Side-chain swaps in a minibinder against TnpB

The target was the IS66 family insertion sequence element accessory protein TnpB from an unclassified Anaerobiospirillum, possibly a single domain of it.

Target sequence: MLLPKHTRIIIINKPVNARLGIPGMMNLLFSNSLGLFWDGVEPITVVTFNLKQRICKILTVDDSGITCSSRVLRRGRFQYMLRHELMPTSIKRHELEALLQEGTIKRFNRQRF

Starting binder sequence: MAVIIFPPDDEDELVIFPVSNDPRAIRRAKRVVRRLLRRLRRRGREGSRNYRRYASFLAFLEEKERRQ

Folding the sequences together gives this model.
Amino acid sequence: MLLPKHTRIIIINKPVNARLGIPGMMNLLFSNSLGLFWDGVEPITVVTFNLKQRICKILTVDDSGITCSSRVLRRGRFQYMLRHELMPTSIKRHELEALLQEGTIKRFNRQRF
Amino acid sequence: MAVIIFPPDDEDELVIFPVSNDPRAIRRAKRVVRRLLRRLRRRGREGSRNYRRYASFLAFLEEKERRQ
């Protein structure tokens, strides 16, 4: 479930249908998005959420294969502000991992937006 | 369609880019990317993977802006 190291990470800032499998995810993400060029070599990881942010799908693409995983929290929703379209900001890698693992980040709040 | 791009890097910090068709968001993203590129140039890192990624992203943003 953790984010692979050494991979470019992209979070889709719009809800994505959680019923899509690998072919649907690849088609949606790479045919319609300029920021998701995959050169056939460098691994890339794409993180998506459904409309209610109850389901997170993580697509990892590398030169050996494609993995699509789904994570559903037992309680609550993923508490990421996916629809915040104001300013570029930063996040620590471990904060993103905690969000994906547990749905929230308790120690390092996103107030620097 | 908005896409946030996090370049993988050798640091603990990831930069979130709220990519959209909104001209204001595009202009703001360009400013930040240019600052990141300048920082890398000052450190002699123009050959780095992150420099190439940010430069590629800047070109993408400029193309989106032209299509406005």

All structures and binding outcomes described here were predicted by computation, and none was measured.

Round 1. Judged against the running best, at this point the starting design, the A2L and F17I variant's predicted hold was neither firmer nor looser. In the binder's first strand, A2 had made backbone hydrogen bonding and side contact with target N13, whereas L2 lay against target I12. In the second strand, F17 had rested on target P88, but I17 found no lasting partner. The pose shifted, trading some contacts for others, and neither swap was kept.

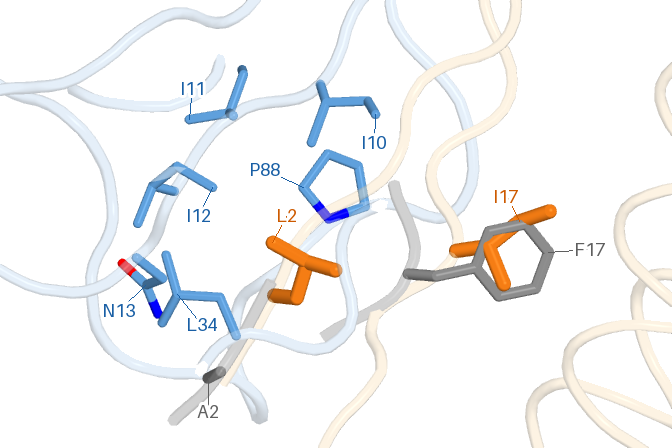
A2L and F17I near target I12, N13 and P88, with old side chains in gray, new ones in orange and target residues in blue. Dashes in these pictures mark polar contacts in a single prediction; only those that persist from model to model count as bonds in the text.

Round 2. When F17W and F60M were introduced, the computed verdict for binding was impairment. Binder F17 had covered target P88, while F60, in the second helix, had only grazed target L34 and G35. The variant could not be placed reliably, so its new contacts were unknown. Tryptophan may have been too bulky beside the proline, but the swaps were not tested separately.

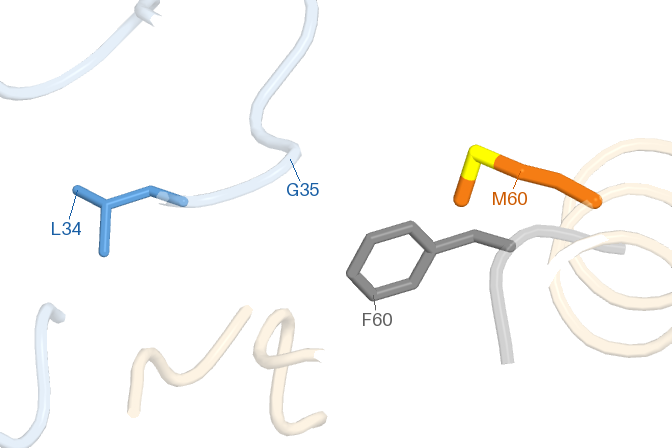
F60M beside target L34 and G35.

Round 3. Checked in silico, D12G, E13F, F17Y and V32A together looked like a downgrade, and no dependable pose emerged. Binder D12 had bonded through its backbone to target R93, E13 had hydrogen-bonded to target S90, and F17 and V32 had both touched target P88. Glycine could have loosened the loop entering the second strand, and phenylalanine could not reproduce glutamate's side-chain hydrogen bond, though the cause remained open.

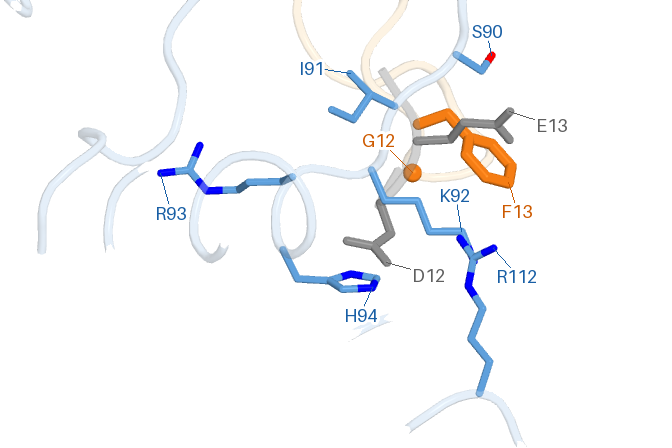
E13F and D12G near target S90, K92 and R93.

Round 4. After M1K, I4P, I5V and F6L, the binder was predicted to hold the target more loosely than the running best did. Originally M1 had touched target K14, I5 had touched target I10, and I4 and F6 had paired through their backbones with target I11 and I9. The variant's position was uncertain. Proline, which lacks the amide hydrogen used in strand pairing, was a plausible culprit among these swaps.

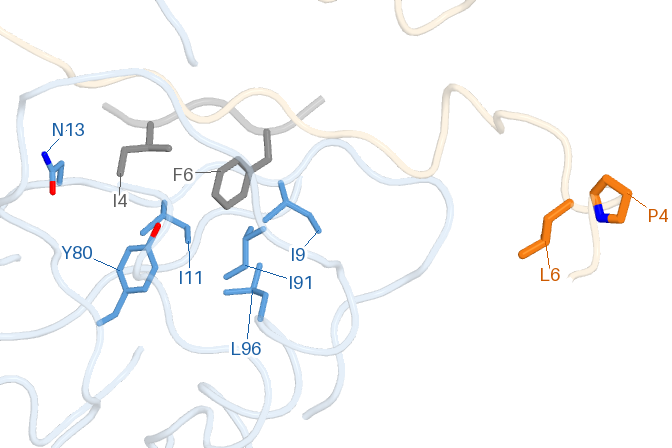
F6L and I4P near target I9, I11 and I91, with the variant laid onto the earlier design's pose.

Round 5. Carrying I5S, F6H, V15L and F60W, the binder formed a modelled interaction weaker than that of the running best, with no trustworthy placement. Binder I5 had leaned on target I10, and F6 on target I9, I11 and I91, while V15 and F60 had been peripheral. More polar side chains probably suited those isoleucines poorly, although the larger residues at 15 and 60 could also have contributed.

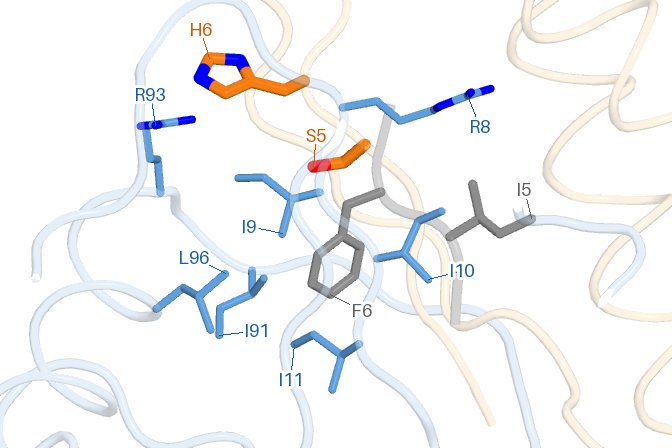
F6H and I5S near target I9, I10, I11 and I91, with the variant superposed on the earlier design's pose.

Round 6. Introducing I5A and E13V gave a decline in predicted binding and left the pose unresolved. Alanine offered less nonpolar surface than binder I5 had presented to target I10, and valine lacked the carboxylate of E13, which had hydrogen-bonded to target S90. Either loss might have mattered.

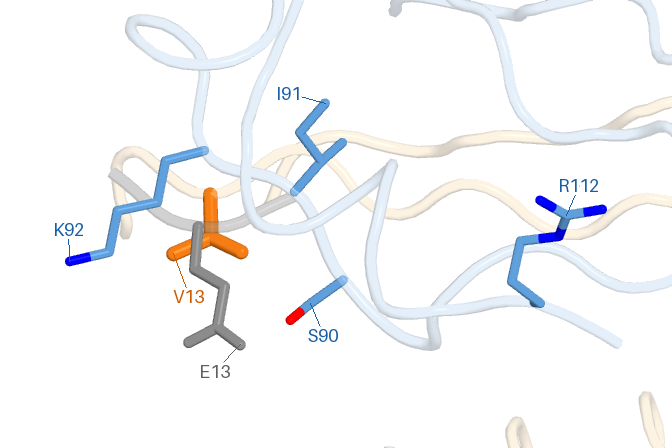
E13V near target S90 and K92.

Round 7. Relative to the running best, the L14K variant's predicted hold was looser. Binder L14, in the second strand, had paired with the backbone of target I91 and lain against target R93. No reliable model of the lysine's contacts was obtained, but this lone swap implicated the position directly. A positive charge was presumably unwelcome near the target's nonpolar I91 and basic R93.

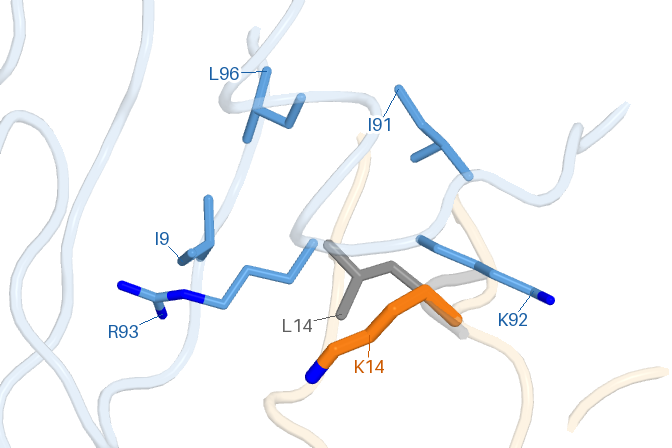
L14K near target I9, I91, R93 and L96.

Round 8. With E13D, L14A, A29S and R53L introduced, the computed verdict was essentially no change. Binder D13 gave up the hydrogen bond to target S90, touched target I91 and formed a salt bridge with target K92. A14 preserved the backbone pairing with target I91, so leucine's bulk was not indispensable in this combination. S29, like the alanine before it, only brushed target P88. L53 lost the salt bridge to target E42 but lay against that residue and target R8. Gains and losses may have cancelled, and the starting design remained the running best.

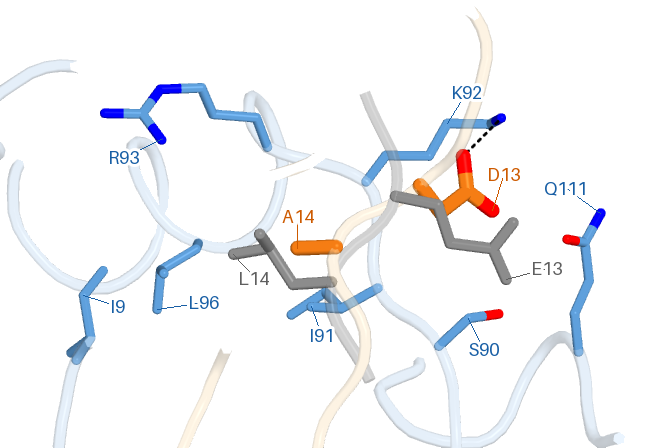
E13D and L14A near target S90, I91, K92 and R93.

Round 9. In silico, F6G, E13S, L14F and F60Y amounted to a downgrade, with no credible pose. Glycine removed the binder ring that had lain across target I9, I11 and I91. Serine removed the acid near target S90, and phenylalanine at 14 added bulk beside target R93. The ring's loss seemed a likely cost, and the swap at the marginal F60 a less likely one, but none was isolated.

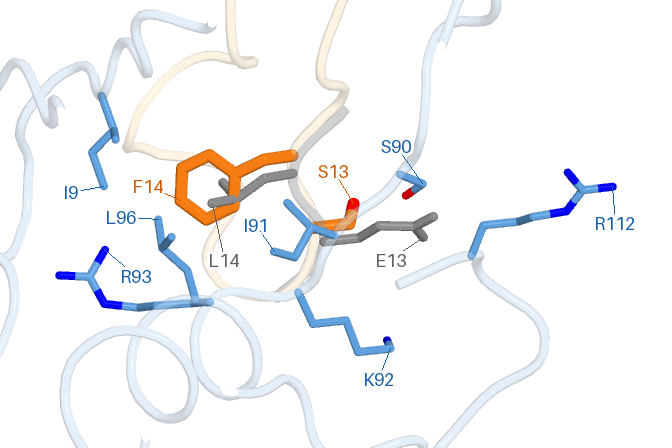
L14F and E13S near target S90, I91 and R93.

Round 10. After L14K and F17L, the binder was expected to hold on more loosely than the running best, and it could not be positioned with confidence. Lysine at 14, beside target I91 and R93, had already been unfavorable alone. The result therefore said little about exchanging the binder's ring over target P88 for leucine.

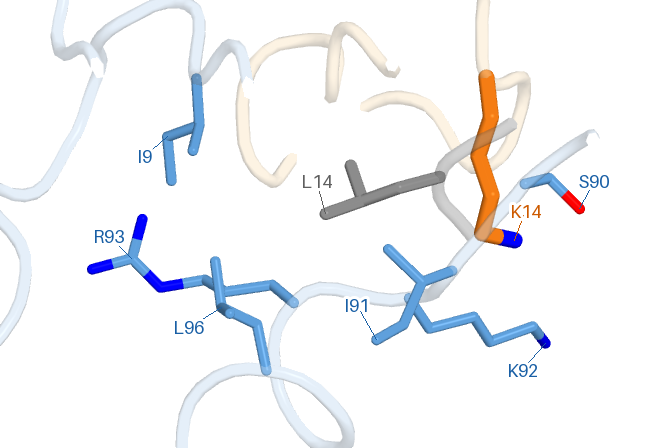
L14K beside target I91, K92 and R93.

Round 11. Carrying F6Y, P8A, F17Y and P18M, the binder made a weaker predicted interaction than the running best, and its pose was undetermined. Binder P8 had touched target T7 and R8, and P18 had nestled against target E85, M87 and P88. Replacing both prolines may have relaxed useful backbone constraints, while the tyrosines added hydroxyls to rings that had met nonpolar surfaces. These effects could not be separated.

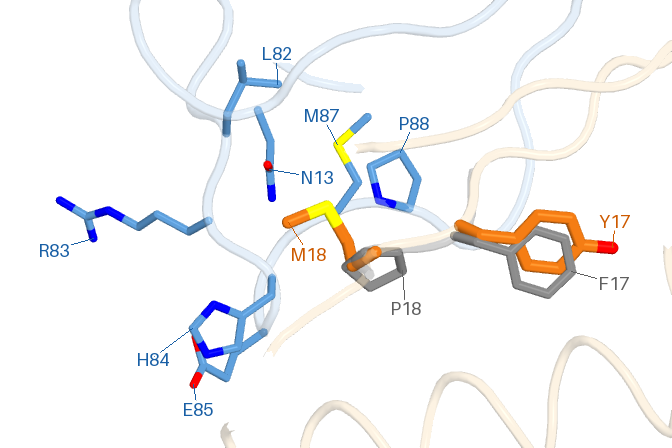
P18M and F17Y near target E85, M87 and P88.

Round 12. Introducing L14V and I16T brought a decline in computed binding, without a settled pose. Binder L14 and I16 had paired with the backbones of target I91 and T89, and I16 had also pressed against I91. Valine and threonine both suit strands, so the trouble may have lain in side-chain fit, perhaps the smaller, more polar threonine beside the target's isoleucine.

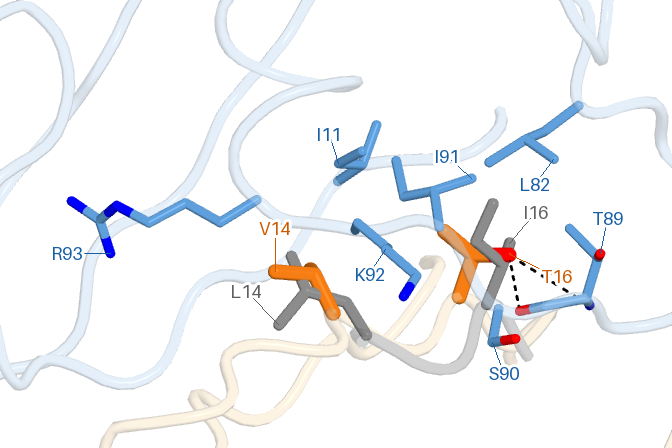
I16T and L14V near target T89, I91 and R93.

Round 13. Judged against the running best, the A2I, D12E, E13D and V19I variant's predicted hold was firmer. Binder I2 left target N13 for a nonpolar patch of target I10, I12 and L34, and M1 took over the backbone bond to N13, suggesting that the first strand had slid by one residue. D13 exchanged the hydrogen bond to target S90 for a salt bridge with target K92. E12 lost the backbone bond to target R93, and position 19 still had no stable contact. Nonpolar burial and charge pairing were plausible contributors, although related changes in rounds 1 and 8 had brought no net gain. All four swaps were carried forward.

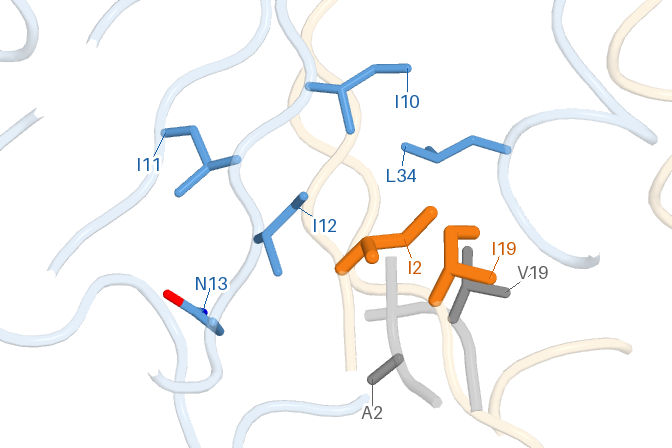
A2I and V19I, with target I10, I12, N13 and L34.

Round 14. When V3Y was introduced, the computed verdict was improvement. Binder V3 had contributed only backbone pairing with target I11. Tyrosine kept that pairing, lay against target N13 and L82, and hydrogen-bonded to the backbone of L82. Its long ring and polar tip apparently reached a target loop that valine could not. Although binder I5 and P7 lost some contact, this variant became the running best.

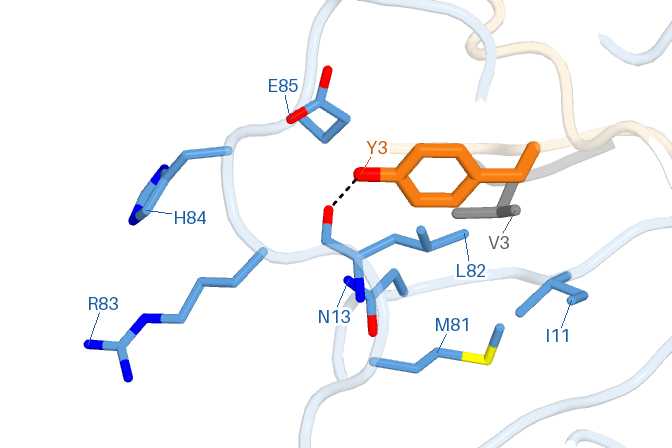
V3Y near target I11, N13 and L82.

Round 15. Checked in silico, R28A and R53N looked like an upgrade. In the binder's second helix, R53 had bonded to the backbone of target H6 and formed a salt bridge with target E42, but had also sat close to the like charge of target R8. Neutral N53 gave up those bonds and hydrogen-bonded to R8 instead. In the first helix, A28 retained the arginine's contact with target M87 but not with P88. Relief of repulsion may have helped, though it was not isolated, and the set containing R53L had shown no gain. Both swaps were kept.

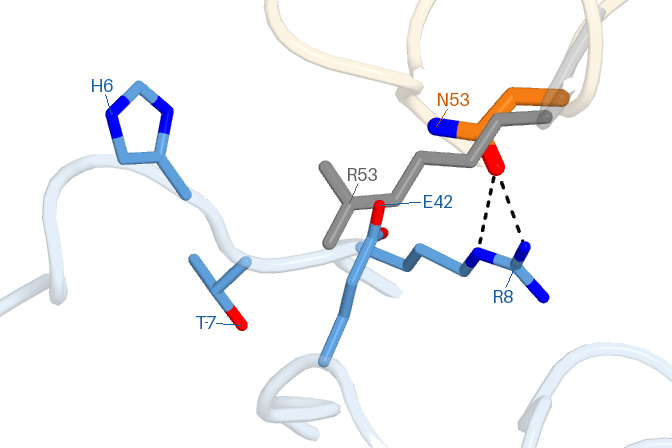
R53N near target H6, R8 and E42.

Round 16. After Y54A, the binder was predicted to hold the target far more loosely than the running best did. Neither tyrosine nor alanine at this second-helix position touched the target consistently. Elsewhere, binder Y3 lost its hydrogen bond to target L82 while other contacts appeared, which hardly explained so large a fall. The tyrosine may have supported the binder's own fold, and it was retained.

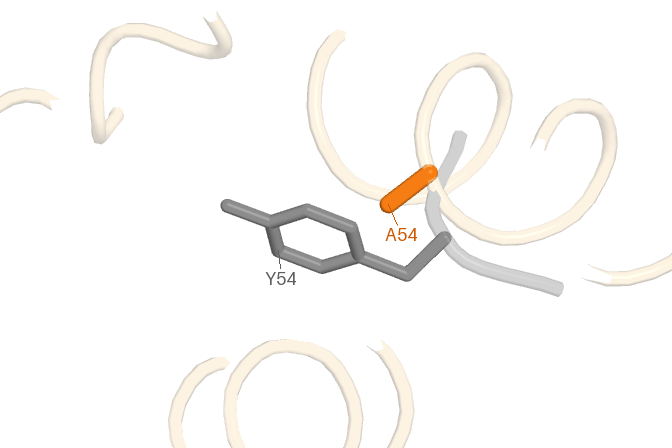
Y54A, with no target residue close enough to be drawn.

Round 17. Carrying P8S and R43K, the binder formed a modelled interaction stronger than that of the running best. Neither position, in the loop between the strands and in the first helix respectively, had a lasting target contact before or after. Binder E11 newly touched target K5 and hydrogen-bonded to target H6, while D13 and L14 lost some packing. Removing the proline may have let the loop settle differently, but any effect was indirect and could not be assigned to one swap. Both were carried forward.

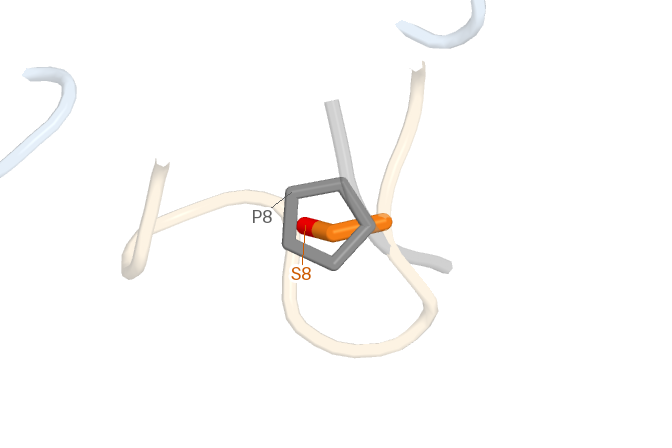
P8S, with no target residue within drawing range.

Round 18. Introducing I16S produced a steep decline in predicted binding. Binder I16 had lain against target L82 and I91. Serine preserved the backbone pairing with target T89 and still touched I91, but lost L82, and nearby binder P18 and A25 lost contact with target M87 and L86. Backbone pairing alone thus seemed insufficient without a sizeable nonpolar side chain, consistent with the threonine variant of round 12. The swap was discarded.

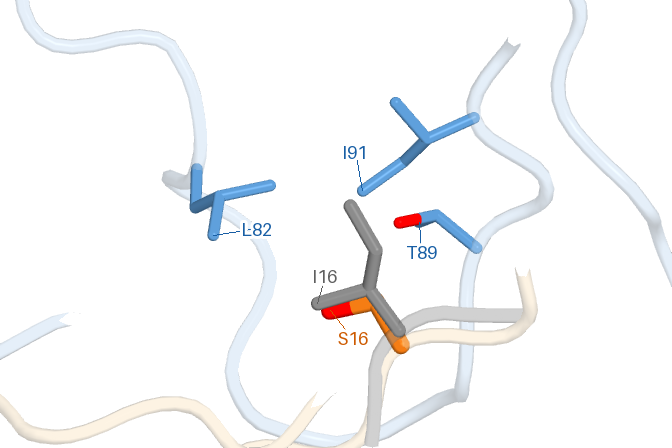
I16S near target L82, T89 and I91.

The best design overall came from round 17 and carried A2I, V3Y, P8S, D12E, E13D, V19I, R28A, R43K and R53N. Its predicted binding was far better than that of the starting design, and its interface was modelled with confidence.

Final binder sequence: MIYIIFPSDDEEDLVIFPISNDPRAIRAAKRVVRRLLRRLRRKGREGSRNYRNYASFLAFLEEKERRQ

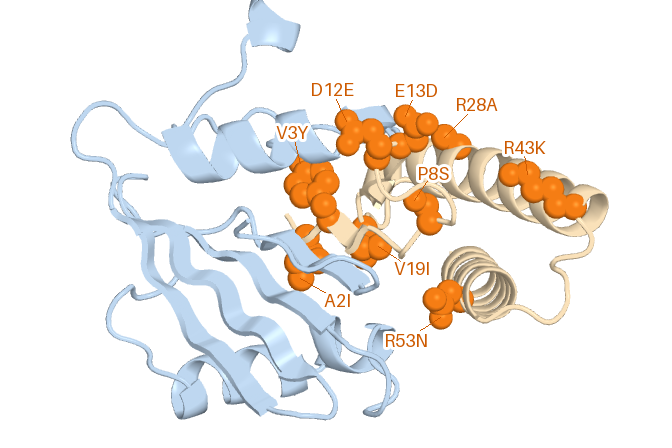
The whole final complex, with the target in pale blue, the binder in pale orange and side chains that differ from the start as orange spheres.

The predictions favored a binder that paired with two target strands, using M1, Y3 and I5 along target N13, I11 and I9, and E12, L14 and I16 along target R93, I91 and T89. The clearest side-chain preferences, each from a lone swap, were for tyrosine at binder position 3, reaching the target's L82 loop, a large nonpolar residue at 16 against target L82 and I91, and tyrosine at 54 despite its lack of direct contact.

Less directly, the predictions favored nonpolar residues at binder 2 and 4, facing target L34, I10 and F37, and at 17, 18 and 32 around target M87 and P88. They also favored acids at binder 11 and 13, opposite target R93 and K92, and a neutral hydrogen-bonding residue at 53 beside target R8. They disfavored lysine at 14, a small polar residue at 16 and alanine at 54. Proline in the first strand and loss of nonpolar bulk at 5 and 6 also appeared best avoided, though those swaps were seen only in combination with others.